# Minibinder variants against a Bacillaceae DUF370 domain-containing protein

Target, a DUF370 domain-containing protein from Bacillaceae: MYIHVGEDVMVRTDEIIAIIDRDTVQFSEEIQQFLKTKDKNLCNLAKGSYKSLVITTNELYLSPLASSTLKKRSKKYSNYENLL

Starting minibinder: NRKYKSVRLDEIIDEKDNVTHRFLAIDENGEESYLEFFYKKELDKKSKTARKIFSLMMKKVKENQ

The two are predicted to dock like this:
Amino acid sequence: MYIHVGEDVMVRTDEIIAIIDRDTVQFSEEIQQFLKTKDKNLCNLAKGSYKSLVITTNELYLSPLASSTLKKRSKKYSNYENLL
Amino acid sequence: NRKYKSVRLDEIIDEKDNVTHRFLAIDENGEESYLEFFYKKELDKKSKTARKIFSLMMKKVKENQ
Repeated sequence: MYIHVGEDVMVRTDEIIAIIDRDTVQFSEEIQQFLKTKDKNLCNLAKGSYKSLVITTNELYLSPLASSTLKKRSKKYSNYENLL
Repeated sequence: NRKYKSVRLDEIIDEKDNVTHRFLAIDENGEESYLEFFYKKELDKKSKTARKIFSLMMKKVKENQ
């Protein structure tokens, strides 16, 4: 199942490893410095400030979408499957 | 970077073993932030990048408790 993570980019939900709120990323200078070492795999999908960091098996995405929105989209398929 | 004077950590595990670490942090100016780290089961087996970021987050949380 695919979800939008910003612009016209879609990601498979089973490839999503983590979704991290921007304030969490900014919580630690060490996290920010570590992300600078990953710029080769870092795709910025936000025109202004991003709201979340999405970590997948292959790429990192700076998404303009809130982490709560992406979390709900990532979980929606699994919840329906369990209820059936 | 910001200094925080108090941090409360919550861990939420759903029926699919997805984990949300959520905490309330209050900075030196009294401003509140809700910080969230959501990941799917087996974080340490799936991504060194995610594991490192989580480790750094938890290090900072512990420094502010």

All structures and binding effects described here were predicted by computation, not measured.

## M57K

M57K, in the binder's second helix, ranked far below the starting design, which remained the baseline. The methionine had rested against target T24, whereas the lysine variant could not be placed on the target with confidence. Its contacts were therefore unknown, but the cost of burying a charge is a plausible explanation.

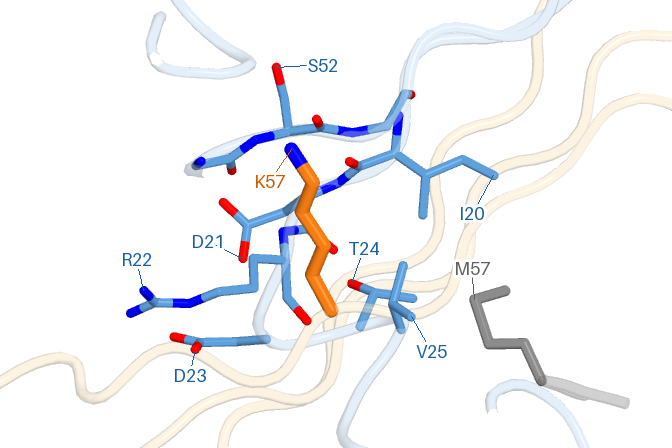
M57K laid onto the earlier design's pose, with the old side chain in gray, the new one in orange and target residues, including I20, D23 and T24, in blue. Here and below, any dashes link polar atoms that lie close in one sampled model; the text goes by what most predictions agree on, which may be fewer bonds.

## E36R

The charge reversal E36R, in the binder's third strand, ranked far lower and was dropped. The glutamate had formed a salt bridge with target K71 and backbone hydrogen bonds to target D21 and T24. Arginine kept the D21 bond and lay against target D21 and L84, but lost the links to K71 and T24. Binder D14 and F38 also parted from target K75. A positive side chain probably suited this lysine-bearing surface poorly.

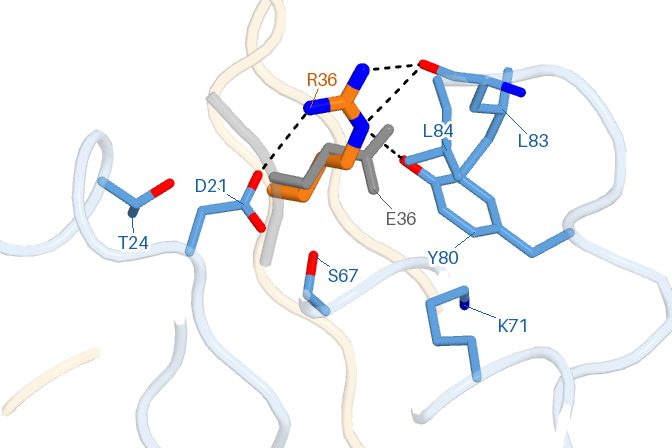
E36R with target D21, T24, K71 and L84.

## T20I

With T20I, in the binder's second strand, the design ranked lower, leaving the baseline unchanged. Threonine had only grazed target K71, and isoleucine made no lasting contact. The pose shifted, costing binder E36 its backbone pairing with target D21 and binder F38 its contact with target K75. A larger, nonpolar group may have fitted badly beside the lysine.

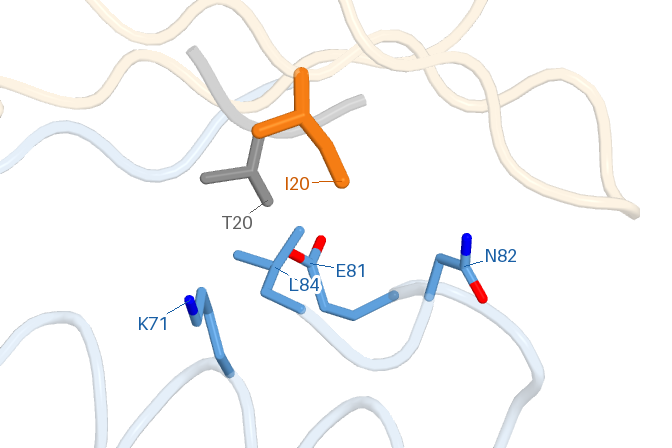
T20I with target K71, E81, N82 and L84.

## F23L

F23L left the ranking about where it was and was not adopted. The binder's second-strand phenylalanine had no persistent target contact. Leucine reached target F27, as did binder M57 in this variant, while binder K16 lost target N82. The added nonpolar contact brought no net benefit.

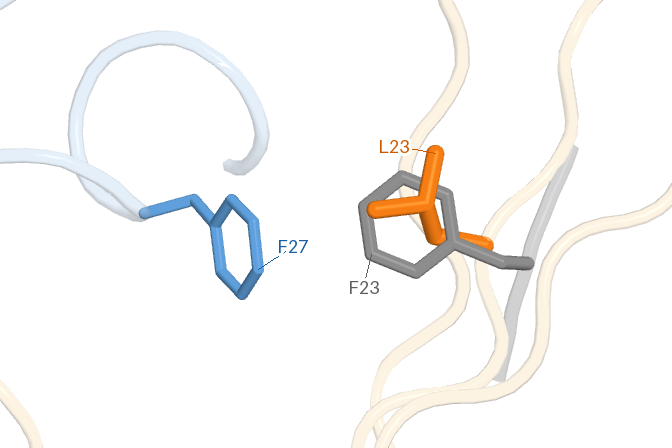
F23L with target F27.

## K40D

K40D, in the binder's third strand, ranked below the baseline and was set aside. Lysine had hydrogen-bonded to the backbone of target T13 and paired its own backbone with target I17. Aspartate made neither bond and only brushed target I17 and K76. Binder L43 gained contact with target I17, but binder F38 lost target I19, suggesting that this end of the paired strands had loosened.

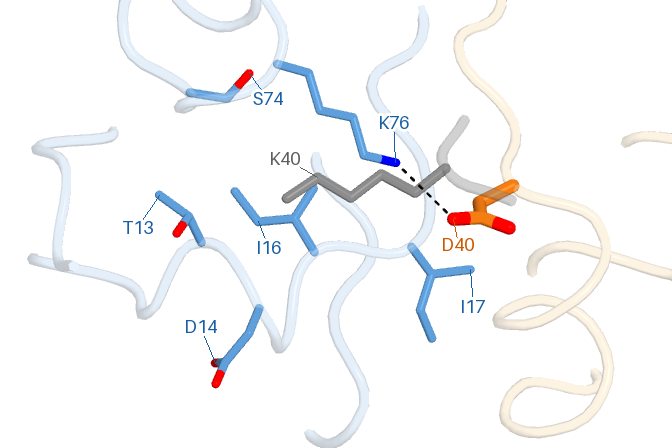
K40D with target T13, I17 and K76.

## Y34N

The Y34N variant ranked roughly level with the baseline, which was retained. Tyrosine and asparagine alike made only marginal contact with target D21. Although it belonged to the binder strand that paired with the target, the aromatic ring appeared to contribute little.

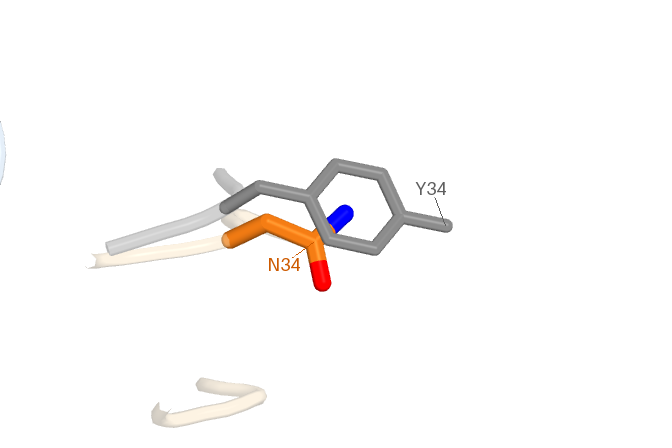
Y34N, with no target residue near enough to be drawn.

## M57L

M57L ranked higher and became the baseline. Leucine preserved the second helix's contact with target T24 and added the ring of target F27. Binder A25 also reached F27 and binder E36 gained a backbone hydrogen bond to target D21, although binder I53 lost target I20. Branched and less flexible than methionine, leucine may have fitted more snugly against this target helix.

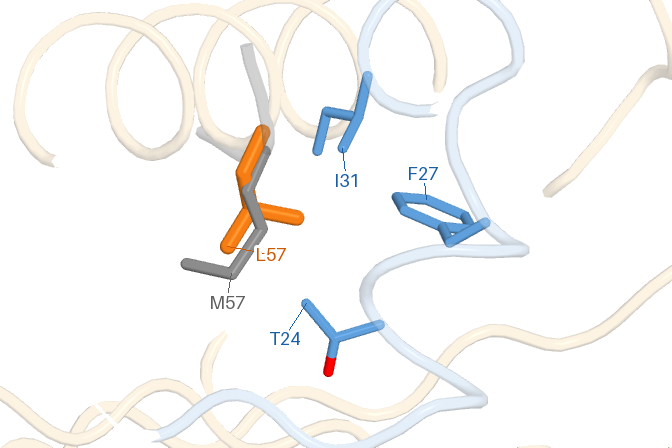
M57L with target T24, F27 and I31.

## D44F

Adding D44F, in the binder's first helix, produced a design that ranked far higher, and the swap was carried forward with M57L. Aspartate had no stable target contact, and phenylalanine only skimmed target I17. Binder L43 now lay against I17, while binder K46 no longer did. Replacing a charge with a nonpolar ring may have helped seat the helix beside this hydrophobic residue, but the contacts did not explain the size of the gain.

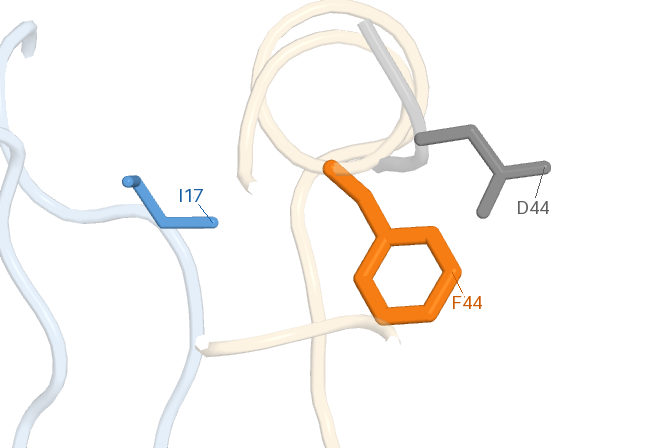
D44F with target I17, the old binder laid onto the new pose.

## Y39E

Y39E made little difference to the rank and was not kept. Tyrosine, in the binder's third strand, had leaned on target A18. Glutamate touched target I17 and A18 only lightly, while binder K40 gained contact with target I16. The tyrosine's packing thus seemed dispensable.

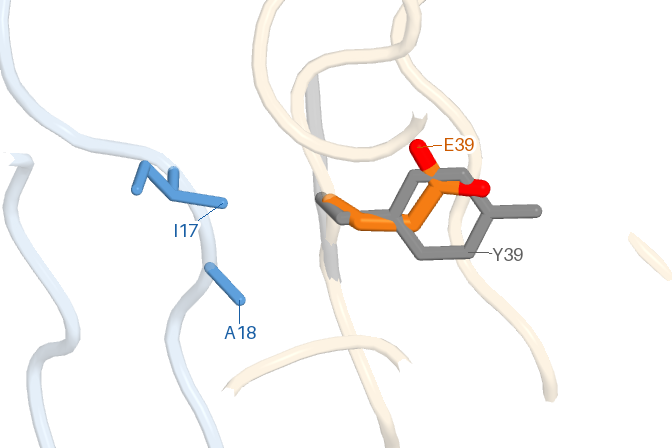
Y39E with target I17 and A18.

## L43P

After L43P, in the binder's first helix, the design ranked much as before, and the baseline stood. Proline met target I17 just as leucine had. Proline often disrupts helices because it restricts the backbone and lacks an amide hydrogen, but this position tolerated it.

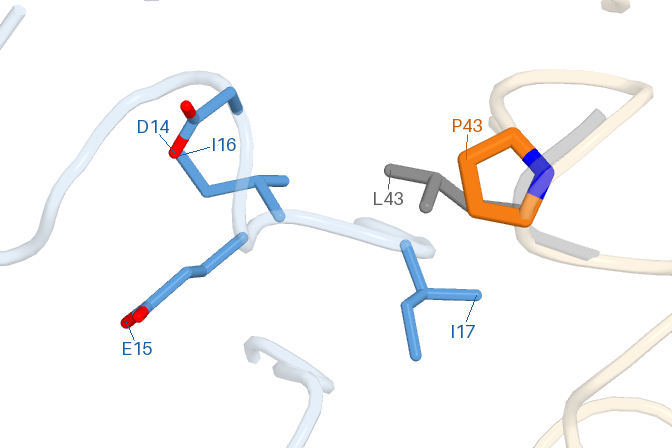
L43P with target D14, E15, I16 and I17.

## L57S

L57S ranked far lower, so leucine stayed. In place of leucine's packing against target T24 and F27, serine made only glancing contact with target F27 and I31. Binder A25 lost target F27, binder F37 lost target A18, and binder R22 came near the like charge of target K71. Together with M57K and M57L, this suggested that binder position 57 needed a sizeable nonpolar side chain.

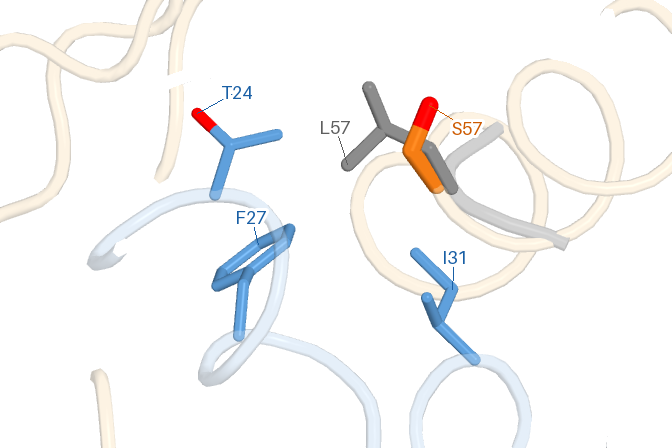
L57S with target T24, F27 and I31.

## T49I

The second-helix swap T49I ranked on a par with the baseline and was not taken up. The binder's threonine had contacted target F34 and L60, and isoleucine kept these while extending to target K38. Both side chains branch at the beta carbon, and threonine apparently supplied enough packing already.

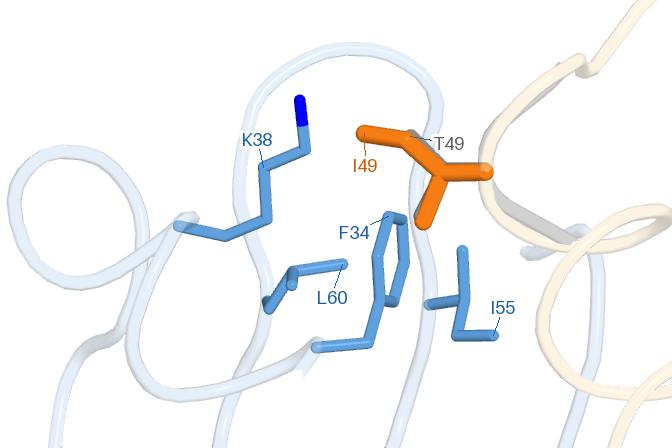
T49I with target F34, K38, I55 and L60.

## L56I

For L56I, also in the binder's second helix, the rank was essentially unchanged, and leucine was retained. Leucine had spanned target E30, I31 and F34, whereas isoleucine no longer reached F34. Binder K59 stopped packing against target E30, but binder E63 also ceased to sit near that like charge. These changes may have been minor or may have offset one another.

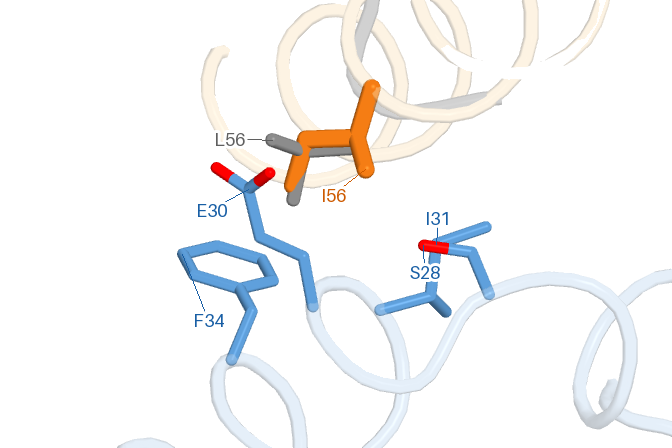
L56I with target S28, E30, I31 and F34.

## L43A

L43A ranked about equal to the baseline and was not carried forward. Even alanine maintained the first helix's contact with target I17, and binder K40 picked up target I16. Since leucine, proline and alanine fared alike, side-chain size seemed to matter little here.

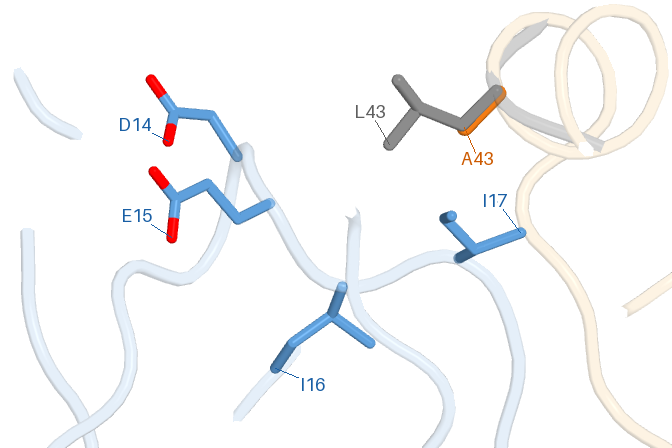
L43A with target D14, E15, I16 and I17.

## K60I

K60I, in the binder's second helix, ranked lower and was discarded. Isoleucine contacted target F27 and S28, as lysine had, but binder L57 and V61 lost F27, and binder K59 no longer lay against target E30. Branching close to the backbone may have disturbed how the surrounding helix met the target.

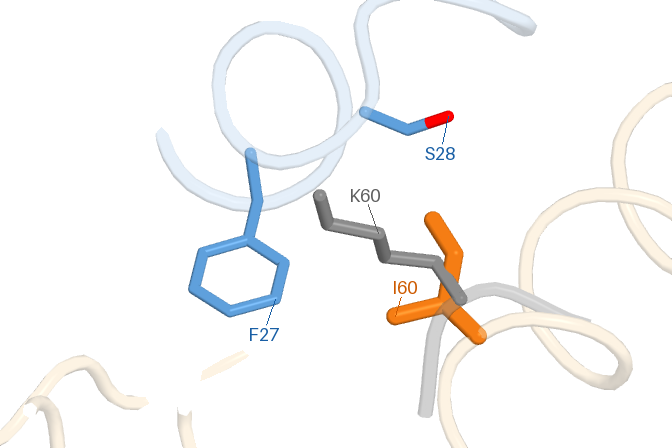
K60I with target F27 and S28.

## T20D

With T20D the design ranked higher, and this swap joined M57L and D44F in the baseline. The binder's second-strand threonine had by then formed a hydrogen bond to target K71, which aspartate replaced with a salt bridge. Binder E15 gained a salt bridge to target K75, and binder V7 and N64 reached target F27 as binder A25 left it. Charge complementarity was the likely benefit, consistent with the lower rank of nonpolar isoleucine at this position.

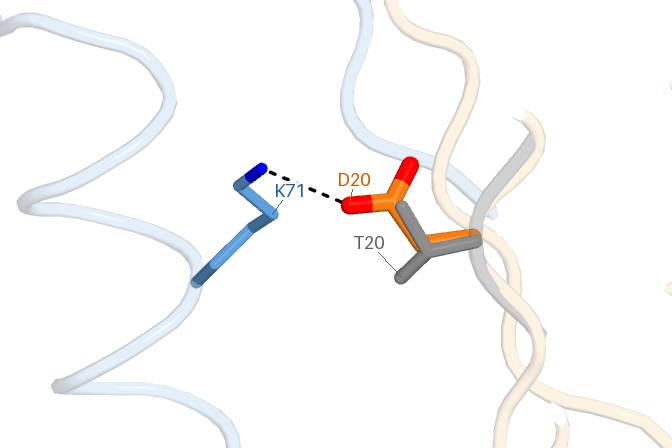
T20D with target K71.

## K60V

K60V ranked far below the new baseline and was rejected. Valine preserved lysine's contacts with target F27 and S28, yet binder V61 lost F27 and the salt bridge from binder E15 to target K75 disappeared. Binder E63 moving clear of target E30 did not compensate. Valine and isoleucine are both beta-branched, uncharged and less suited to helices than lysine, so the variants could not show which property mattered.

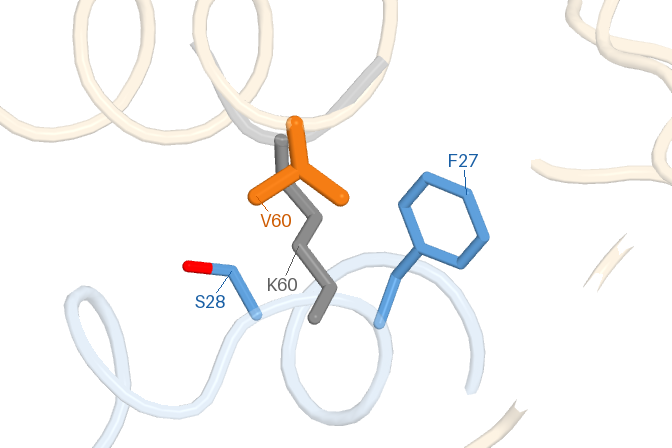
K60V with target F27 and S28.

## N18S

N18S, in the binder's second strand, ranked about the same, and the baseline was kept. Asparagine and serine each made only faint contact with target K75, suggesting a peripheral position where either small polar residue would serve.

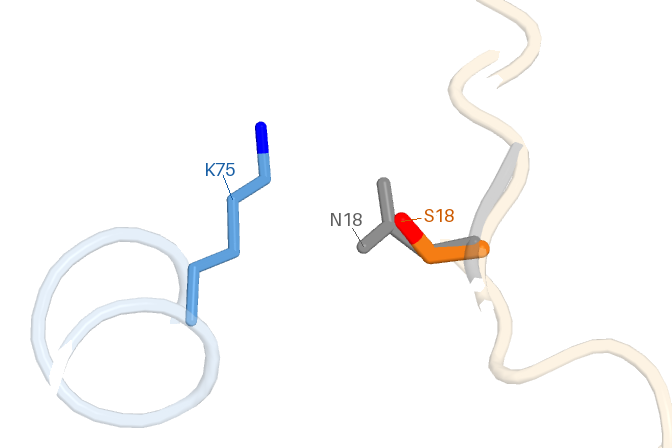
N18S with target K75.

## K59N

The K59N variant ranked lower and was not retained. Lysine, in the binder's second helix, had lain along target E30 and formed a salt bridge with it, whereas the shorter, neutral asparagine found no steady partner. Binder V7 lost target F27, binder E15 lost target K75 and binder F37 lost target A18, although binder A25 regained F27 and binder E36 paired backbones with target D21. Losing the charge pair with E30 probably contributed to the decline.

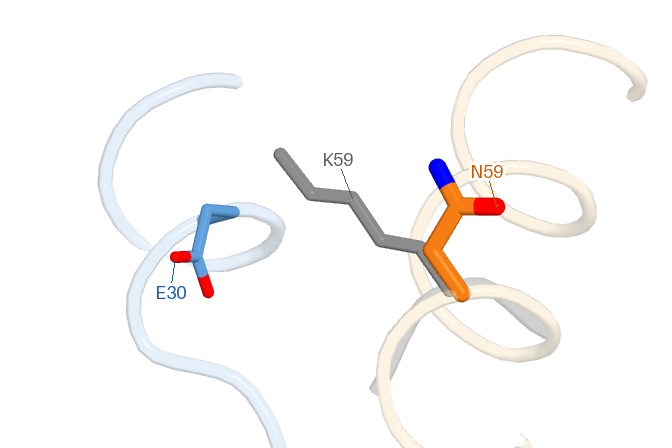
K59N with target E30.

## T20D+D44F+M57L

The best design overall carried T20D+D44F+M57L. It ranked far higher than the starting design, and its interface was predicted with confidence.

Final sequence: NRKYKSVRLDEIIDEKDNVDHRFLAIDENGEESYLEFFYKKELFKKSKTARKIFSLLMKKVKENQ

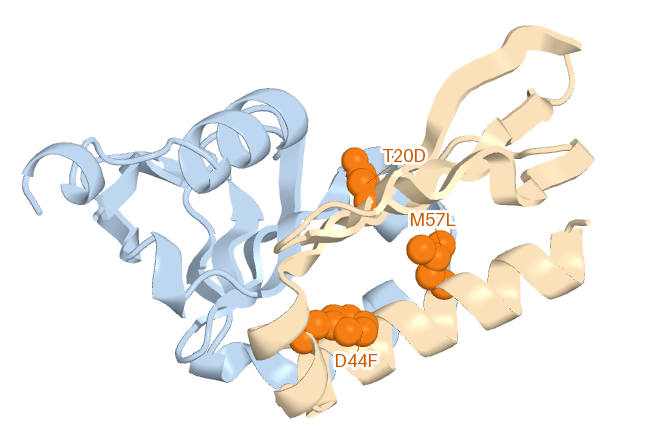
The whole final complex, with the target in pale blue, the binder in pale orange and the side chains of T20D+D44F+M57L as orange spheres.

## What the predictions favored

The modelled interface rested on a strand and a helix. Binder residues 35 to 40 ran along target I17 to T24, with backbone hydrogen bonds from binder E36, F38 and K40 and nonpolar packing from binder L35, F37 and F38. In the second helix, binder I53, L56, L57 and V61 covered the hydrophobic surface formed by target F27, I31 and F34. At binder position 57, the predictions favored leucine over methionine and strongly disfavored lysine and serine. They also strongly favored phenylalanine over aspartate at binder position 44, near target I17, although the reason remained uncertain.

Around this core, the predictions favored complementary charges: acidic residues at binder positions 20 and 36 facing target K71, and lysine at binder position 59 facing target E30. Lysine was also preferred at binder positions 40 and 60. The swaps tried at binder positions 18, 23, 34, 39, 43, 49 and 56 changed little, even where they added contact. For predicted binding, the binder changes to avoid were a charged or small polar residue at 57, charge reversal at 36 or 40, a nonpolar group at 20, loss of the positive charge at 59, and a beta-branched nonpolar residue at 60.